The target was large ribosomal subunit protein eL31, from the TACK group.

Target sequence: MSESKLDEIIFTVPLWKAYRTGRYRRAKKAILVLKEEILKRLKEDEGRIVIDQKLNQRIWARGIRKPPRKLLVKLRKQEDGKILVTLP

Starting minibinder sequence: DEEEEEEDEDGDYFMLPVTKRSDGSYRIDVYTNDEMKMVIEIDKDGGKIKKERKKMSKKEVDKLIKFILKDFGKVLPPSILEKLIKVILEQ

Backbone model:
């Protein structure tokens, strides 16, 4: 028997490190930075990060050169060990 | 590669991982510039500082409250926000 409720973690992920790469790769780098920061803060080095499509669209919304410099996200660890990342 | 320069007005940044527990309580870890400052737990009875590493100045407190309202103002229940701000002001 399982309890259906899981803890949710909400925090602001800094993405400004993505601006240190070439401007035509910033949005892709921002996704990588997002994953790295999540793993660092959860103290996990093997977690699989699943980024929700709406969150991905938010990162690309202003084009490849202007990802958000920070992003508020909600994390939920799923039963298969994946970490689902959504907009709050 | 050249970064777009953005003037950091004070150089401080906050990161507040908020854990909403299944029992309805909240845990807020407060970091300034990657340094843990305090851990706050909030339940139906109120908020309490569980761990405090370093007391924040009045200027830092003002900035933290603005950050919380800006980033979490529409995400957290108003009662939780009120308790969180109260604990931070009373630190």
């Amino acid at each position: 028997m399982s309890e259906s409720k899981l803890d949710e973690i909400i925090f602001t992920v800094p993405l400004w490190k993505a601006y240190r790469t070439g401007r035509y790769r910033r949005a892709k780098k921002a996704i990588l930075v997002l994953k790295e920061e999540i793993l660092k803060r959860l103290k996990e080095d093997e977690g699989r990060i699943v980024i929700d499509q709406k969150l991905n669209q938010r990162i690309w919304a202003r084009g490849i050169r202007k990802p958000p410099r920070k992003l508020l996200v909600k994390l939920r660890k799923q039963e298969d060990g994946k970490i689902l990342v959504t907009l709050p | 590669d050249e970064e777009e320069e953005e003037e950091d007005e004070d150089g401080d940044y906050f990161m507040l991982p908020v854990t909403k527990r299944s029992d309805g309580s909240y845990r807020i870890d407060v970091y300034t510039n990657d340094e843990m400052k305090m851990v706050i737990e909030i339940d139906k009875d109120g908020g309490k500082i569980k761990k405090e590493r370093k007391k924040m100045s009045k200027k830092e407190v003002d900035k933290l409250i603005k950050f919380i309202l800006k980033d979490f103002g529409k995400v957290l229940p108003p009662s939780i926000l009120e308790k969180l701000i109260k604990v931070i002001l009373e630190q």

Every verdict on binding came from a prediction of the interface, so structures and outcomes alike were computed, not measured.

The first design carried K20R, and predicted affinity stayed about level. Position 20, on the binder's first strand, made a backbone hydrogen bond with the target's E8. Arginine kept it and added a salt bridge to the same residue, while elsewhere the binder's E6 let go of target R69 and its R21 left target D7. The new charge pair brought no net benefit, and the starting sequence remained the baseline.

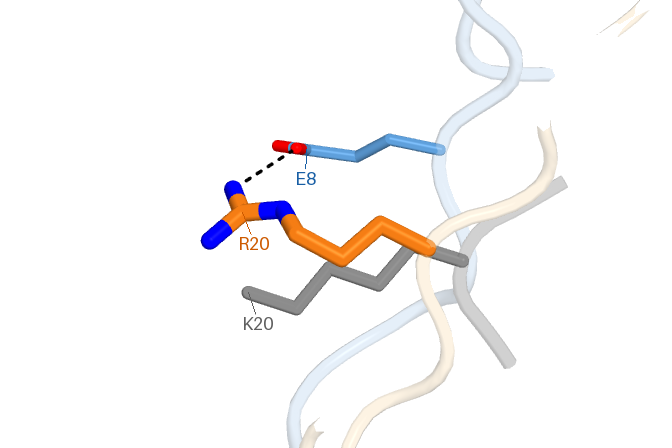
K20R beside target E8, with the old side chain in gray, the new one in orange and the target in blue. Throughout, dashed lines are the polar contacts of just the one model drawn; a bond that most other predictions lack is treated as absent in the text.

Next came P17M+Y31W, which was expected to be a stronger binder and became the baseline. On the first strand, proline had rested against the target's F11, and methionine reached I9 and R41 as well. On the second strand, tyrosine had made no lasting contact, whereas tryptophan lay against target R41. The binder's L16 also gained a backbone hydrogen bond with target T12, and its F67 and F72 settled against that threonine, although D71 lost its hydrogen bond there. Larger side chains may have covered the surface better, and removing a proline may have helped the strands pair, but neither mutation was tested alone.

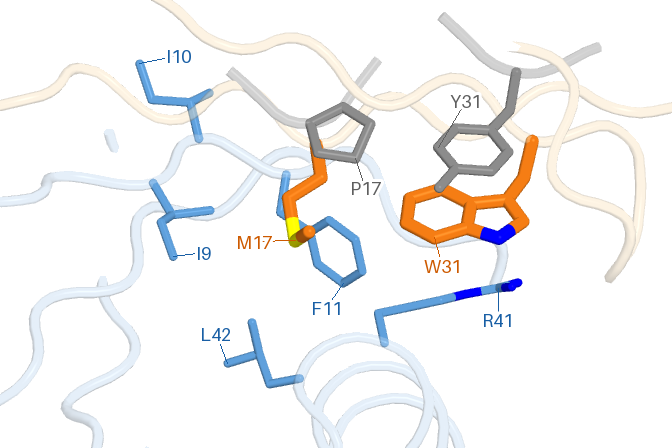
P17M+Y31W with target I9, I10, F11, R41 and L42.

On that new baseline, K20L+F67S made no real difference to predicted affinity. Leucine preserved the bond to target E8, which ran through the backbone. In the binder's helix, serine gave up the phenylalanine's packing against target T12 and only grazed target K70. A salt bridge appeared between binder E9 and target R69. Neither mutation was kept.

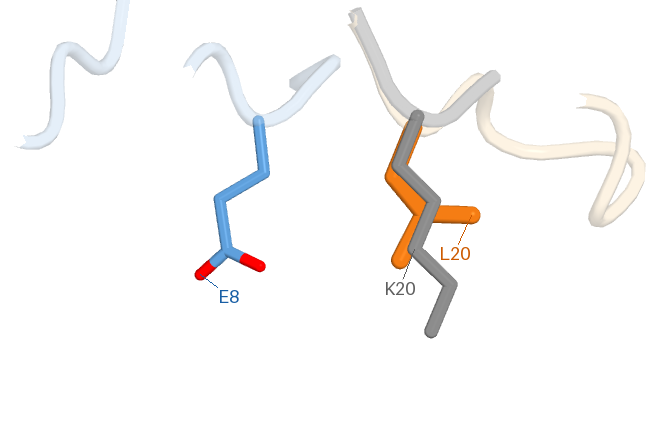
K20L next to target E8.

The loop mutations E7L+D34E also left predicted affinity where it was, and were set aside. Position 7 traded a faint contact with target R69 for one with W16. The aspartate at 34 had formed salt bridges with the target's K40 and R41, and the longer glutamate paired with K17 and K40, still close to the target's acidic E37. This basic patch seemed to accept either acid.

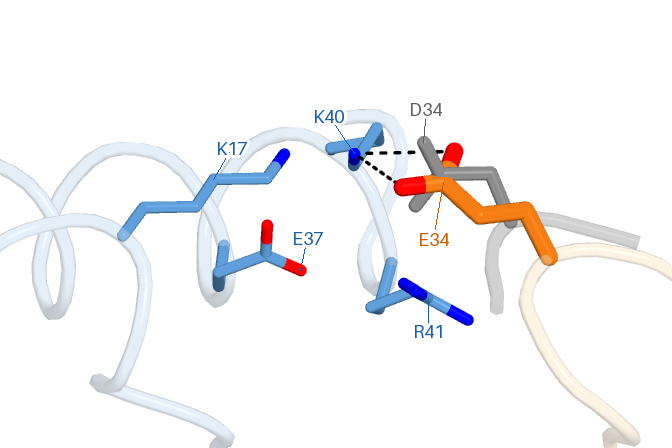
D34E among target K17, E37, K40 and R41.

With E9W+V75I, the design was expected to bind about as well as the baseline, which stayed in place. Tryptophan brought a previously unengaged loop position onto the target's W16. In the loop after the helix, isoleucine kept the valine's contact with target I10 and extended to L72. The contacts did not explain why this extra packing brought no gain.

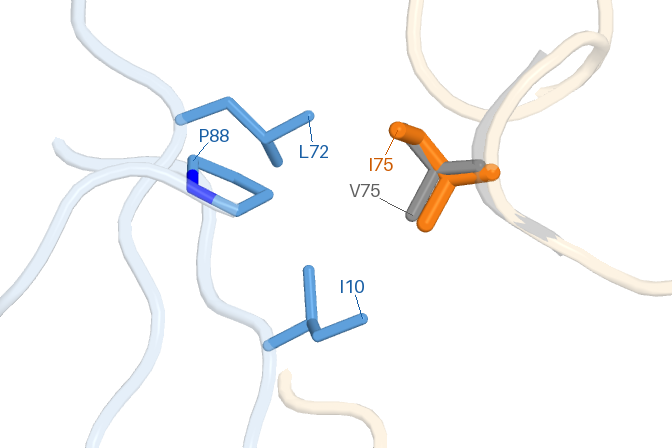
V75I with target I10, L72 and P88.

Predicted affinity held steady for Y13M+M15Q, and the pair was dropped. In the loop before the first strand, methionine covered the target's P14 and W16 as tyrosine had. At strand position 15, the old methionine had touched target F11, T12, P14 and R41. Glutamine kept P14 and hydrogen-bonded to R41, so a polar contact may have made up for lost packing.

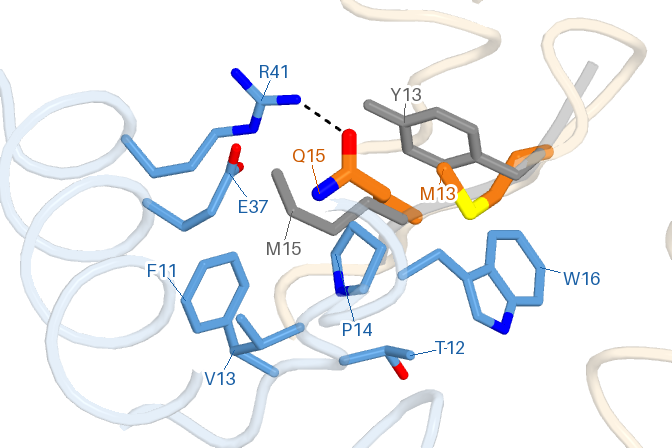
Y13M+M15Q with target residues including F11, P14, W16 and R41.

Then came K20E+F72N, with essentially unchanged predicted affinity. Glutamate retained the backbone bond to target E8 despite bringing like charges together. In the helix, asparagine abandoned the phenylalanine's contacts with target I10, T12 and L72. The backbone bond from binder L16 to target T12 also went, as did binder F67's packing and the salt bridge from binder D71 to target K70. Why these losses cost so little was unclear, and the baseline was retained.

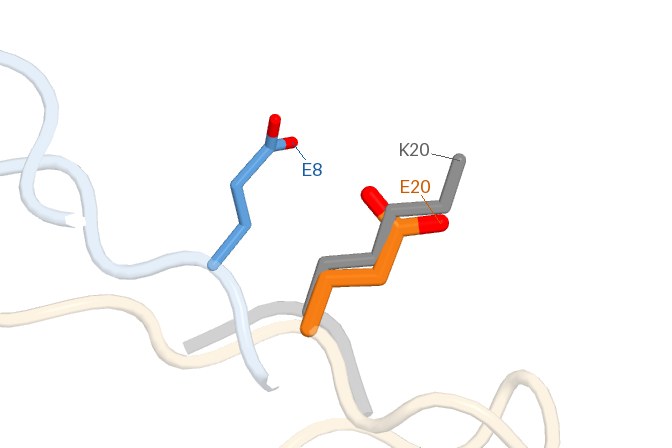
K20E alongside target E8.

E7K+F67R was expected to be neither a stronger nor a weaker binder, and was not carried forward. Lysine lost the loop's slight contact with target R69. Arginine replaced the helix's packing against target T12 with a positive charge near target K70, and the binder's Y13 and M15 shed some packing too. These changes looked unfavorable, yet the prediction tolerated them.

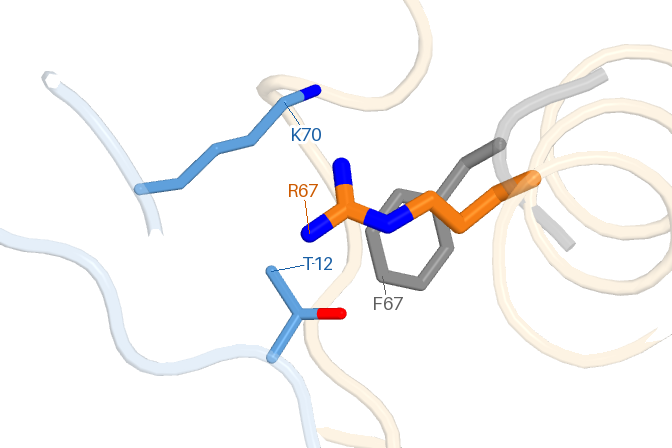
F67R near target T12 and K70.

The single mutation M15E produced no clear shift in predicted affinity. Glutamate stayed against the target's P14, gave up F11 and T12, and formed a salt bridge with R41 while sitting near E37. Attraction to the arginine plausibly balanced the lost packing and the neighboring negative charge. The baseline kept its methionine.

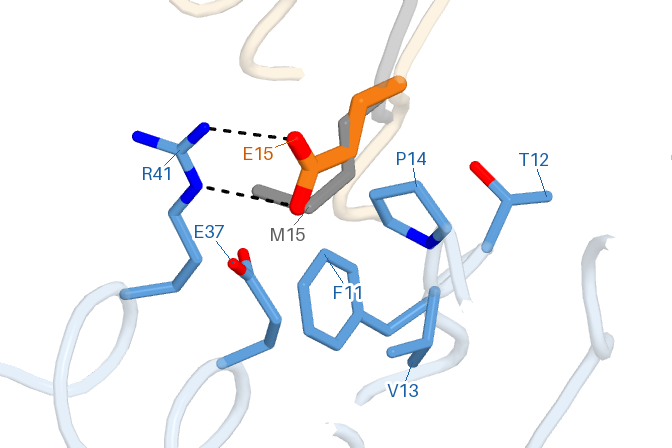
M15E with target F11, T12, V13, P14, E37 and R41.

For M15Q+T19I, predicted affinity again matched the baseline, so neither was adopted. Glutamine lay against target P14 and hydrogen-bonded to R41 and the backbone of T12. Farther along the strand, isoleucine touched the target's D7 and I9 just as threonine had, suggesting that either branched side chain could serve. Binder E5 also picked up a salt bridge with target R69.

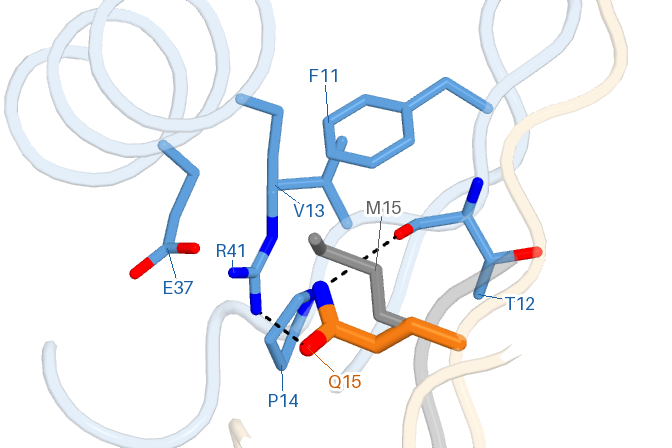
M15Q amid target F11, T12, V13, P14, E37 and R41.

The design with E9I+F14S was expected to bind much like the baseline and did not replace it. Loop position 9 had no persistent contact before or after, and serine at strand position 14 removed only a glancing touch on target T12. The binder's L16 lost its backbone bond to that threonine and F72 lost its packing there, without an evident penalty.

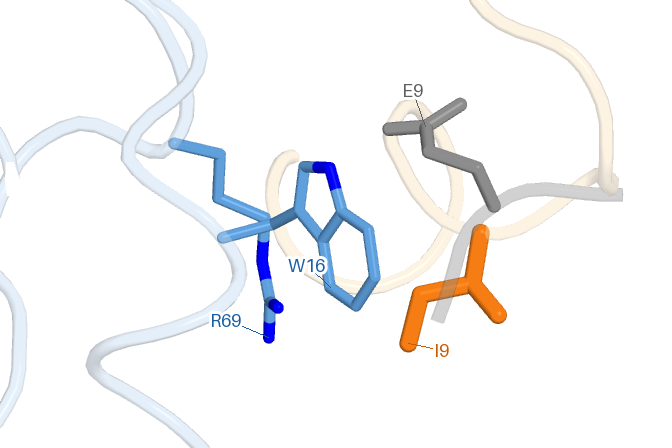
E9I with target W16 and R69.

With E5L+M15K, predicted affinity decreased, and the design was discarded. Loop position 5 made no stable contact with either side chain. Lysine at 15 kept target P14 but lost the methionine's other packing and placed a positive charge beside target R41. The binder's D34 also lost its salt bridge with target K40. Glutamine and glutamate had surrendered similar packing without harm, so repulsion from R41 was the likeliest explanation, though a contribution from E5L could not be excluded.

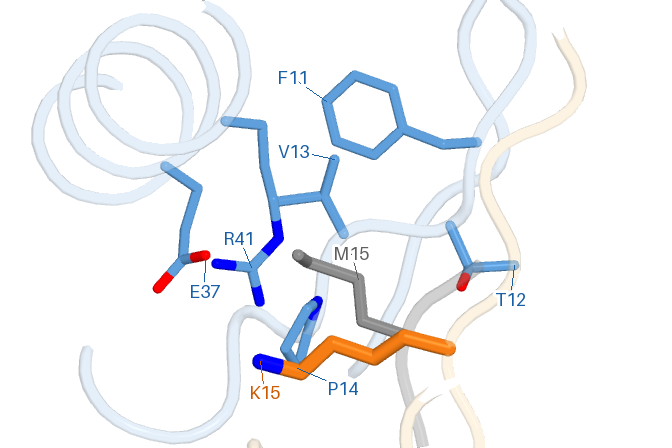
M15K with target F11, T12, V13, P14, E37 and R41.

Two loop alanines, E7A+S22A, left predicted affinity about the same and were not retained. Position 7 now brushed the target's W16 and Y19 instead of R69. Position 22 exchanged a marginal contact with target D7 for packing against K5, while binder F67 came off target T12. Neither original loop side chain appeared essential.

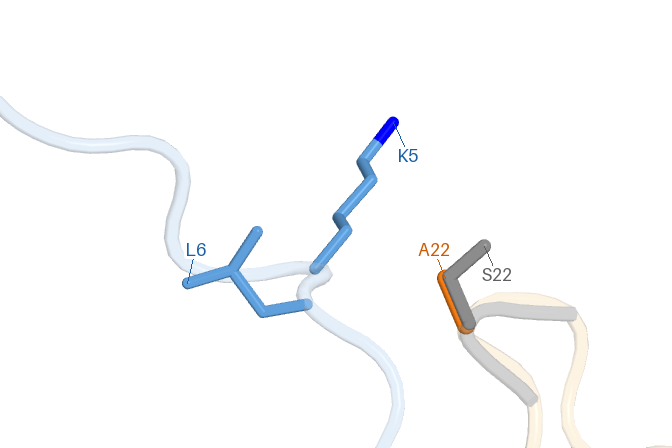
S22A beside target K5 and L6.

L16M, on its own, increased predicted affinity and gave a new baseline. Both leucine and methionine at this first-strand position made a backbone hydrogen bond with target T12. Elsewhere, binder E9 gained a salt bridge with target R69, and binder D34 lost one with target K40. The flexible, unbranched methionine may have let the strand sit more comfortably, but the contacts offered no clear explanation.

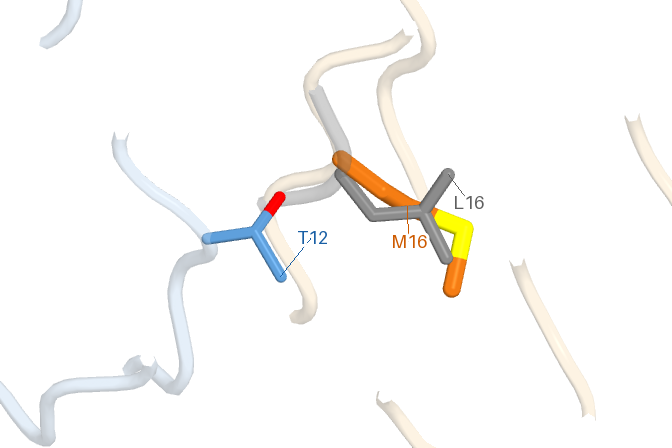
L16M next to target T12.

Built on that, D10P+M15E was expected to be a stronger binder, and both mutations entered the baseline. The loop aspartate had made no sustained contact, whereas proline rested on the target's W16. Glutamate at 15 again kept target P14, lost F11 and formed a salt bridge with R41 near E37. Binder D34 regained target K40 and released K17, and binder E9 parted from target R69. Since M15E alone had been neutral, the proline ring against tryptophan was a plausible source of the gain. That earlier test lacked L16M, however, so the mutations could also have worked together.

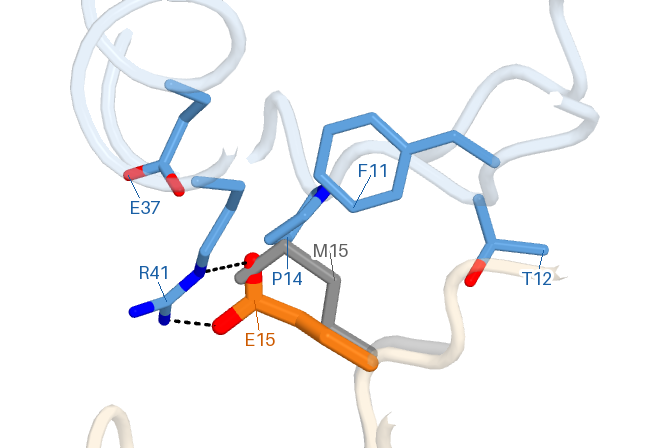
M15E among target F11, T12, P14, E37 and R41.

M16R followed, and predicted affinity decreased sharply. Arginine kept the backbone pairing with target T12 and even packed against it, but brought a positive charge close to target K70. The binder's F67 and F72 both lost contact with target T12, and its V75 came away from target L72. Charge repulsion together with disturbed hydrophobic packing probably accounted for the drop, at a position where nonpolar leucine and methionine had both fitted. Methionine stayed.

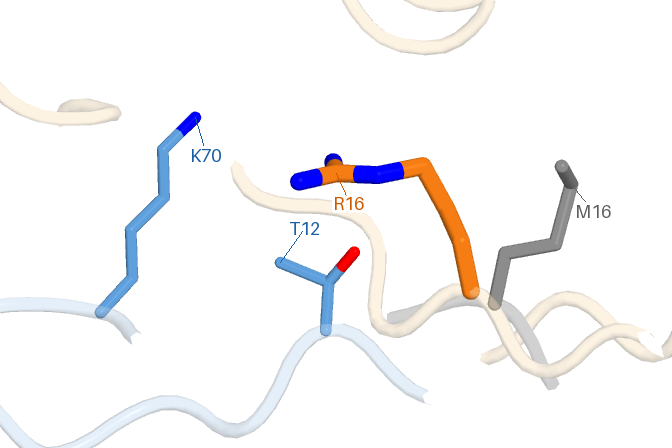
M16R with target T12 and K70.

The best design overall therefore carried D10P+M15E+L16M+P17M+Y31W. It was expected to be a much stronger binder than the starting sequence, and its interface was predicted with confidence.

Final sequence: DEEEEEEDEPGDYFEMMVTKRSDGSYRIDVWTNDEMKMVIEIDKDGGKIKKERKKMSKKEVDKLIKFILKDFGKVLPPSILEKLIKVILEQ

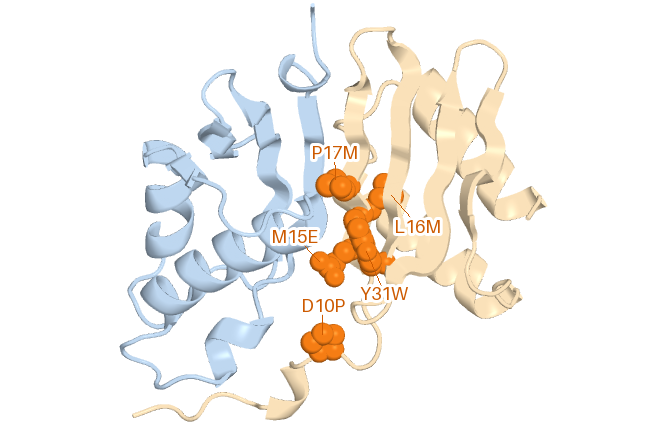
The whole final complex, with the target in pale blue, the binder in pale orange and the side chains that differ from the start as orange spheres.

So what did this target want from a binder? The predictions favored a strand paired with the target's own, with the backbones of binder positions 16, 18 and 20 bonded to target T12, I10 and E8. Methionine was preferred at 16, while 20 accepted basic, acidic and nonpolar side chains. Methionine at 17 and tryptophan at 31 were favored as a pair, together covering the target's I9, F11 and R41.

Around that core, the predictions favored proline at binder position 10, against target W16, in combination with glutamate at 15, facing target R41. Methionine and glutamine were also tolerated at 15, and either acid suited 34, near target K40. The binder's F67, F72 and V75 covered the target's I10, T12 and L72, although designs replacing either phenylalanine held their ground, and those altering loop positions 7, 9 or 22 gained nothing. The thing to avoid was positive charge on the strand where it faced the target's own: probably lysine at 15, beside target R41, and most clearly arginine at 16, beside target K70.